Q: The target is a DUF4376 domain-containing protein from Bacteroidales.

Target sequence: MKFEIVNIEEFSGGMAQIYSVMFENDDTTLMDHFFEDNAQYSEELEEMAKKLQTMGNDTGCRIQFFKENEGAPGDGVVAFWYKQMRLYCLRIGSACIILGDGGYKPPEISAYQEDELLNSKAQQMRKLAACINKAIVNKDLMVGDDGTITTTDFIELDI

Starting minibinder sequence: VNRKEEYQARMKRFFLIHELVSLIVEFIRAVKRVRENEDDGDDEEVEEAIEEIEEEIEEVKEQLDEMSNRQLKLLILELKMKINKL

The predicted pose of the binder on its target:
């Protein structure tokens, strides 16, 4: 299955470029699926959108916006969070993140692995991150100092 | 053919509509505050009006969906100017 990295122009700005993932059979991004599937948590989603705009325009993707203990060592996958909401993403640095999908983390669990849906979304992001990191190493995908991604339109996901 | 361009156009329109809805709510709050000429602590009448707008917001969004992006941008600018004059 192939995917594209799509700039989220409404969140991107002078301090960071913010992207998400669009699969070849889809007409929207993983970030949009997250917002659509979790629409009942409207206050949380609105605050998360405001924070993403702040990252792009004002602060960059500072590590304080993310929970690193939800990623694998060294793969760059982190969770952008607000209250119980988790949005998994690949943080390449303060100038560039790639948003995946996520969900609601029940307060009674301590780790996303305890929840089937969250675990599936976290693992999805890890598979995407592996493809993206491999493309960076092979120089098939380039990330500029300003967060700009240069690549072909499609990347093969080996699932 | 150009899925990315179509996506960007949809996202731009989505954010224009959301910005406009937010400005409408802000304008109503500002007008009610000025009209009452009181300390604004927790005014029940203002909160009821906000709840009514929130309940009608899908209808408002449908009306806004018939406007062009140019019309939406002009209305956003007009509302910002009216709020600043209060």
């Amino acid at each position: 299955m192939k995917f594209e990295i799509v700039n989220i122009e409404e969140f991107s700005g002078g301090m960071a470029q913010i992207y998400s993932v669009m699969f070849e059979n889809d007409d929207t991004t993983l970030m949009d699926h997250f917002f659509e599937d979790n629409a009942q948590y409207s206050e949380e989603l609105e605050e998360m959108a405001k924070k993403l705009q702040t990252m792009g325009n004002d602060t960059g993707c500072r590590i304080q916006f993310f929970k690193e203990n939800e990623g694998a060592p060294g793969d760059g996958v982190v969770a952008f969070w607000y209250k119980q909401m988790r949005l998994y993403c690949l943080r390449i640095g303060s100038a560039c993140i790639i948003l995946g999908d996520g969900g609601y983390k029940p307060p009674e669990i301590s780790a996303y692995q305890e929840d089937e849906l969250l675990n599936s979304k976290a693992q999805q992001m890890r598979k995407l991150a592996a493809c993206i990191n491999k493309a960076i190493v092979n120089k098939d995908l380039m990330v500029g100092d300003d967060g700009t991604i240069t690549t072909t339109d499609f990347i093969e996901l080996d699932i | 053919v150009n899925r990315k361009e179509e996506y960007q156009a949809r996202m731009k329109r989505f954010f224009l509509i959301h910005e406009l809805v937010s400005l409408i709510v802000e304008f109503i709050r500002a007008v009610k505050r000025v009209r009452e000429n009181e300390d604004d602590g927790d005014d029940e009448e203002v909160e009821e009006a906000i709840e009514e707008i929130e309940e009608e917001i899908e209808e408002v969004k449908e009306q806004l969906d018939e406007m062009s992006n140019r019309q939406l941008k002009l209305l956003i600018l007009e509302l910002k100017m009216k709020i600043n004059k209060l």

A: All structures and outcomes here come from prediction rather than measurement.

Q: Does leucine in place of the binder's Lys12 sacrifice binding strength?

A: Yes, predicted strength falls. Lys12 only grazes the target's Glu10, yet with leucine no reliable pose emerges. Losing a positive charge near an acidic surface may matter, but so faint a contact explains little. The starting design remains the incumbent, the best so far.

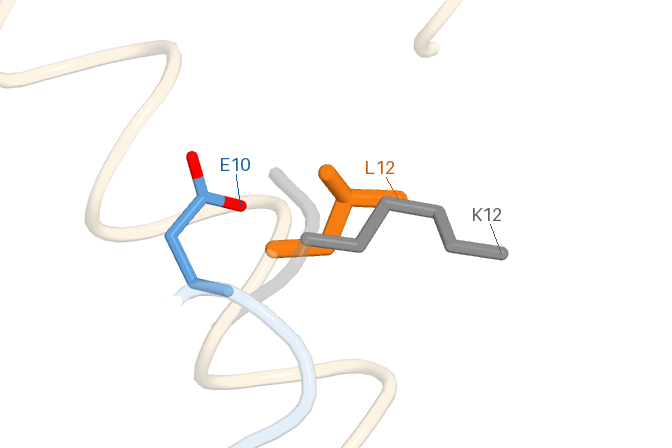
Leucine in place of Lys12 near target Glu10, with the old side chain gray, the new one orange and target residues blue. Here and below, any dashes link polar atoms that lie close in one sampled model; a bond that most other predictions lack is treated as absent in the text.

Q: Is binding lost with leucine in place of the binder's His18?

A: No, predicted binding improves greatly. His18 has no stable partner, whereas leucine nestles against the target's Phe35, Ser42, Leu45 and Glu46. A nonpolar side chain probably suits this partly greasy patch. Nearby, binder Phe14 and Met11 gain contact with target Phe35 and Asp32 respectively, while binder Arg3 and Lys4 lose some packing. This candidate becomes the incumbent.

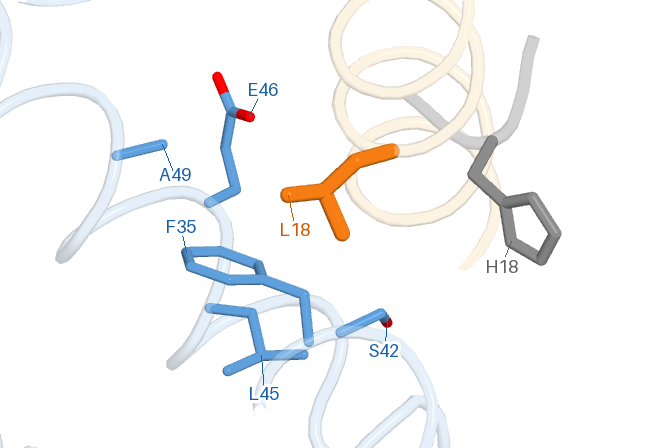
Leucine in place of His18, with the old binder overlaid on the new pose, beside target Phe35, Ser42, Leu45 and Glu46.

Q: Should the candidate with tryptophan in place of the binder's Tyr7 be considered a downgrade?

A: Yes, a large predicted downgrade. Tyr7 lies against the target's Val6, Ile8 and Met22 and hydrogen-bonds to its Thr29 and Asp32. Tryptophan leaves no dependable pose, plausibly because it is bulkier and lacks tyrosine's hydroxyl.

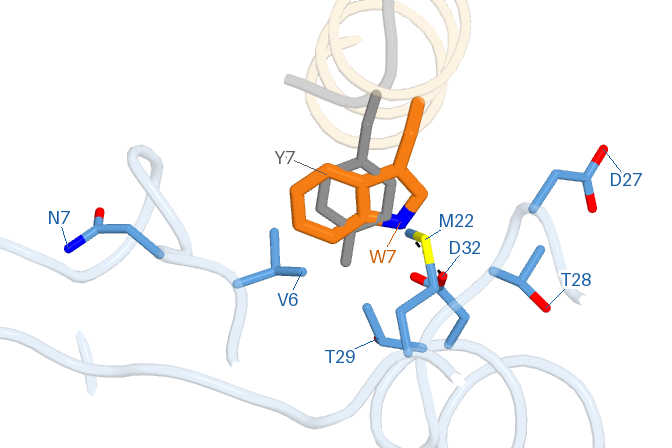
Tryptophan in place of Tyr7 among target Val6, Met22, Thr29 and Asp32.

Q: If the binder takes glutamine in place of Tyr7, isoleucine in place of Met11 and methionine in place of Glu19, do we lose affinity?

A: Yes, predicted affinity falls sharply, and the binder's placement becomes uncertain. In the incumbent, Met11 touches target Asp32, and Glu19 sits against the similarly charged target Glu46. Removing that repulsion might help, and losing Tyr7's ring probably hurts, but the three effects cannot be separated.

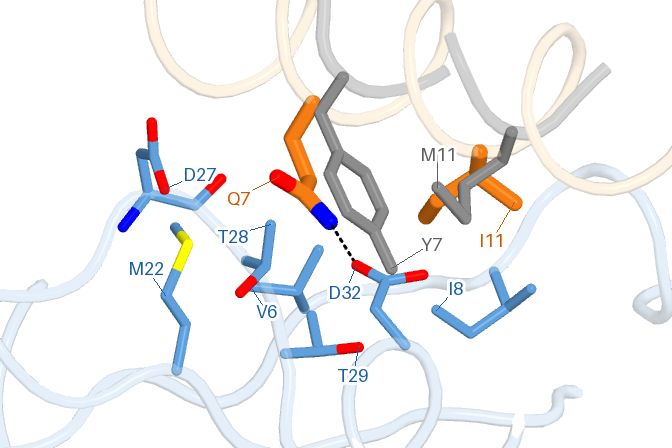
Glutamine in place of Tyr7 and isoleucine in place of Met11 near target Ile8, Met22, Thr29 and Asp32.

Q: With leucine in place of its Arg3, glutamine in place of Met11 and alanine in place of Leu18, does the binder hold on any differently?

A: Yes, its predicted hold is far weaker, with no trustworthy pose. Leucine cannot reproduce Arg3's salt bridge to target Glu4, glutamine changes the side chain meeting target Asp32, and alanine offers target Phe35 and Leu45 much less surface. Any of these could contribute.

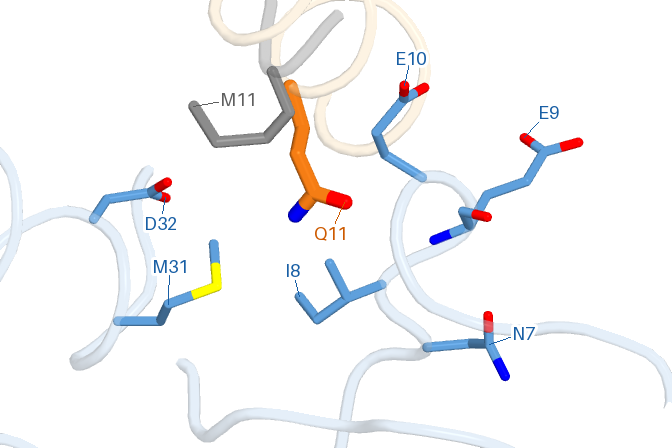
Glutamine in place of Met11 near target Ile8, Glu10, Met31 and Asp32.

Q: Can a candidate with only histidine in place of the binder's Met11 out-bind the incumbent?

A: No, it is predicted to fall far short. Methionine rests on target Asp32, while histidine yields no convincing complex. A rigid, polar ring may fit poorly where a flexible, nonpolar chain is accommodated.

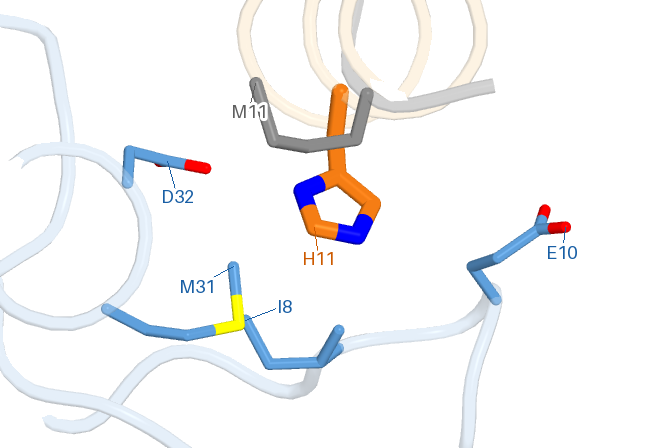
Histidine in place of Met11 beside target Ile8, Glu10, Met31 and Asp32.

Q: Does histidine in place of the binder's Ser22 sacrifice binding strength?

A: Yes, modelled strength drops. Histidine still meets the target's Glu43 and Glu46, but binder Leu18 loses target Ser42, and binder Val25 loses target Glu43. The larger ring may prop this stretch of helix away from the surface.

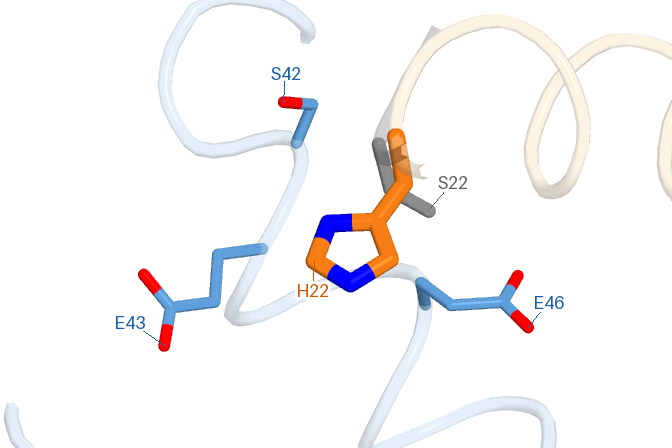
Histidine in place of Ser22 beside target Ser42, Glu43 and Glu46.

Q: Is binding lost with glutamine in place of the binder's Lys4 and tryptophan in place of its Phe14?

A: Yes, predicted binding declines steeply, and no clear pose remains. Glutamine lacks the charge behind Lys4's salt bridge to target Glu4, and tryptophan may be too large where Phe14 meets target Phe35. Neither substitution can be blamed individually.

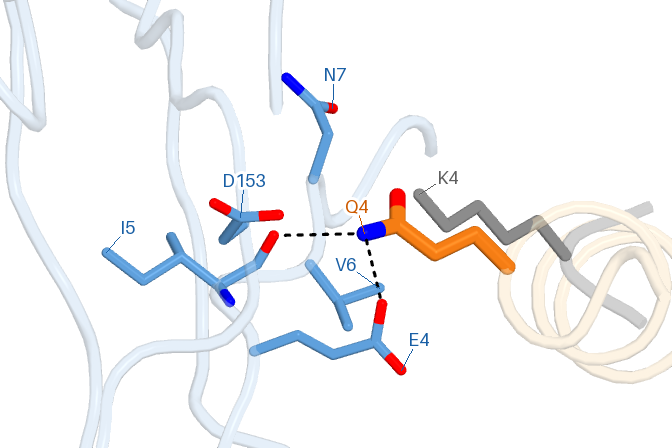
Glutamine in place of Lys4 near target Glu4, Val6 and Asp153.

Q: Is the candidate with tyrosine in place of the binder's Gln8 and histidine in place of its Phe15 a downgrade?

A: Yes, a severe one in the predictions, with the pose unresolved. Gln8 hydrogen-bonds to the target backbone at Asn7 and Glu9, while Phe15 sits among the target's Glu10, Phe11, Met31, Phe35 and Ala49. Tyrosine may spoil those bonds, and histidine may be too polar for that largely hydrophobic pocket.

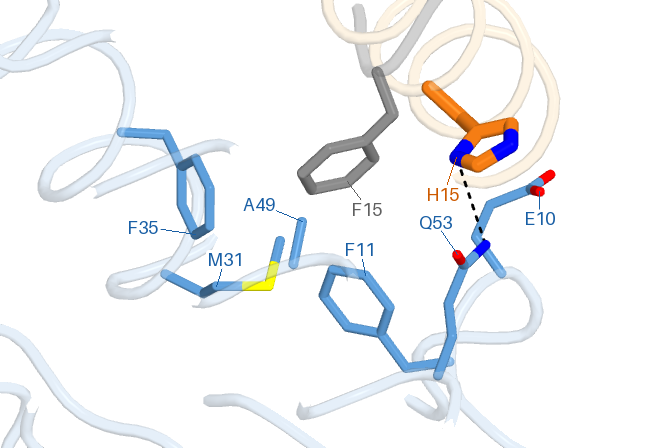
Histidine in place of Phe15 among target Phe11, Met31, Phe35 and Ala49.

Q: If the binder takes methionine in place of Gln8, glutamate in place of Ser22 and alanine in place of Val25, do we lose affinity?

A: Yes, expected affinity plunges, and the binder cannot be placed reliably. Methionine lacks Gln8's hydrogen-bonding amide, glutamate brings negative charge toward target Glu43 and Glu46, and alanine shortens a side chain that reaches Glu43. All are plausible causes.

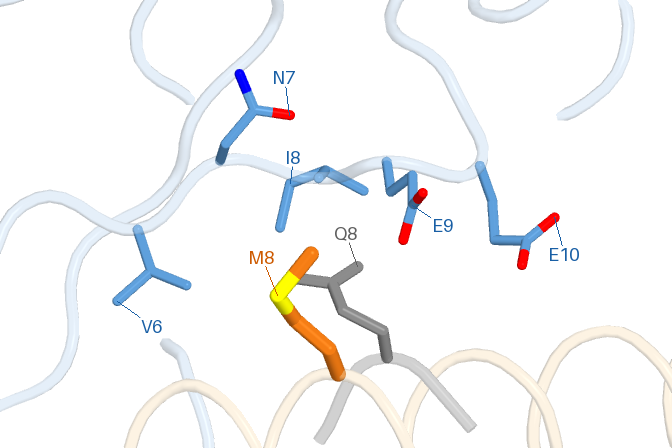
Methionine in place of Gln8 beside target Asn7, Ile8 and Glu9.

Q: With just arginine in place of its Gln8, does the binder hold on any differently?

A: Yes, its modelled grip is much weaker, without a credible pose. Although target Glu9 and Glu10 offer opposite charges nearby, glutamine's hydrogen bonds go to the backbone. That suggests length and geometry matter more here than charge.

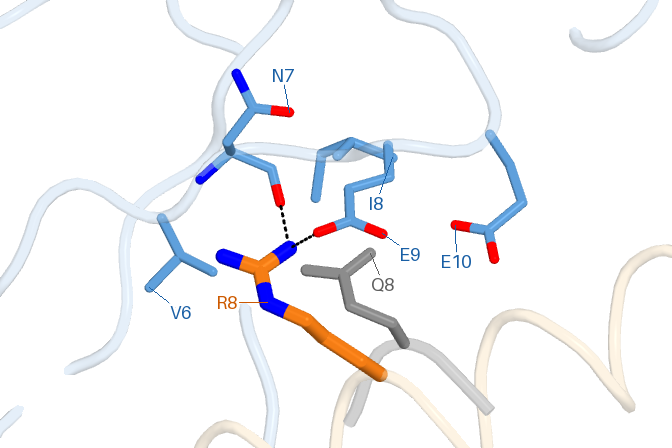
Arginine in place of Gln8 beside target Asn7, Glu9 and Glu10.

Q: Can the candidate with isoleucine in place of the binder's Phe14 out-bind the incumbent?

A: No, it falls short in the predictions. Phe14 leans on target Phe35, but isoleucine finds no lasting partner, and the pose moves. Binder Arg3 and Lys4 regain some packing, while Tyr7 loses target Met22, Gln8 its bond to target Glu9, and Met11 its contact with target Asp32. The ring's reach apparently helps seat the helix.

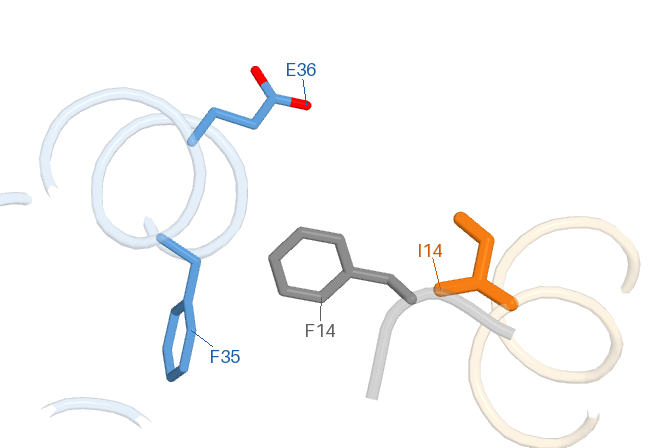
Isoleucine in place of Phe14 near target Phe35 and Glu36.

Q: Should histidine in place of the binder's Tyr7, together with arginine in place of its Gln8, count as a downgrade?

A: Yes, a large computed downgrade, with no well-defined pose. Histidine probably cannot match tyrosine's reach to target Thr29 and Asp32. However, the arginine alone already does heavy damage, so histidine's share is unknown.

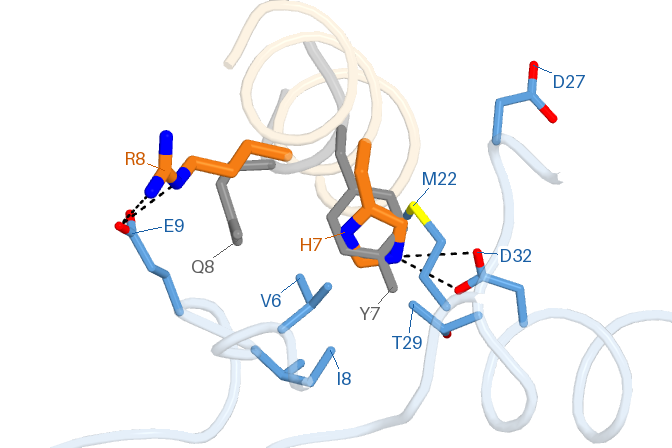
Histidine in place of Tyr7 and arginine in place of Gln8 near target Ile8, Glu9, Thr29 and Asp32.

Q: If the binder takes alanine in place of Ile17 and lysine in place of Glu26, do we lose affinity?

A: No, we gain predicted affinity. Neither side chain at position 17 consistently meets the target. Glu26 only brushes target Glu43, whereas lysine settles against it, and binder Ser22 picks up target Ser42. Reversing the charge beside an acidic residue is a likely explanation, though it is not isolated. Both substitutions join the incumbent.

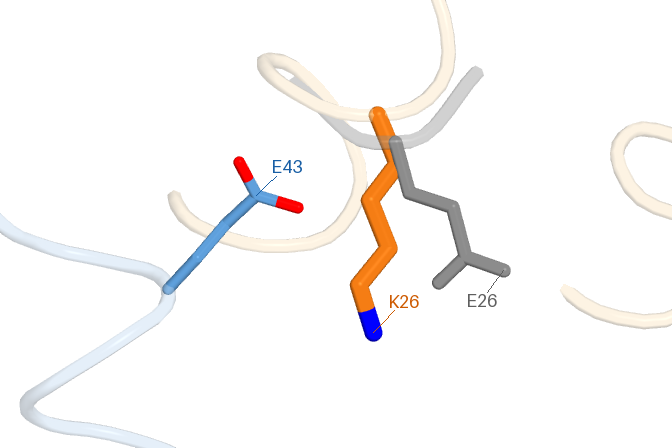
Lysine in place of Glu26 beside target Glu43.

Q: With valine in place of its Met11, alanine in place of Ser22 and glycine in place of Glu51, does the binder hold on any differently?

A: Yes, it is predicted to hold on better. Valine trades methionine's packing against target Asp32 for glancing contact with target Ile8, Glu10, Met31 and Asp32. Alanine keeps serine's partners, and position 51, on the second helix, has no steady contact either way. Binder Phe14 gains target Glu36, while Arg3 loses its salt bridge to target Glu4. These contacts do not clearly explain the gain. All three substitutions are carried forward.

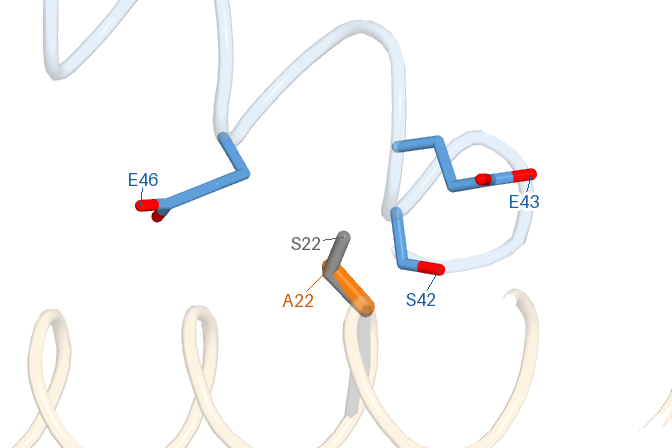
Alanine in place of Ser22 beside target Ser42, Glu43 and Glu46.

Q: Which design is best overall?

A: The one carrying Val11, Ala17, Leu18, Ala22, Lys26 and Gly51, which has a confidently modelled interface and is predicted to bind far better than the start.

Final sequence: VNRKEEYQARVKRFFLALELVALIVKFIRAVKRVRENEDDGDDEEVEEAIGEIEEEIEEVKEQLDEMSNRQLKLLILELKMKINKL

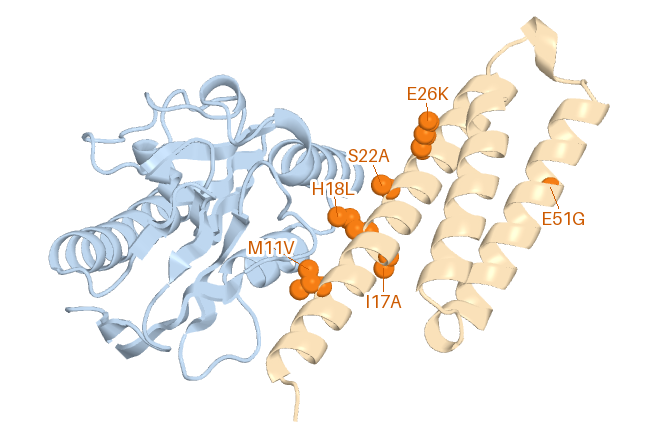
The final complex, with the target pale blue, the binder pale orange and side chains that differ from the start as orange spheres.

Q: What does this target want from a binder?

A: The predictions favor an interface carried by the binder's first helix. At one end, Tyr7 supplies a ring and a hydroxyl, and Gln8 and Arg10 hydrogen-bond to the target backbone. In the middle, aromatic Phe14 and Phe15 and aliphatic Leu18 cover the hydrophobic patch around target Phe35, with Leu18 the clearest single gain. Farther along, Val21 meets target Ser42, Val25 touches target Glu43, and Arg29 forms a salt bridge with that glutamate.

More tentatively, they favor a modest nonpolar side chain at binder position 11, a small one at 22 and a positive one at 26. They argue against replacing Tyr7, Gln8 or Phe14, against leucine at 12, and against histidine at 11 or 22.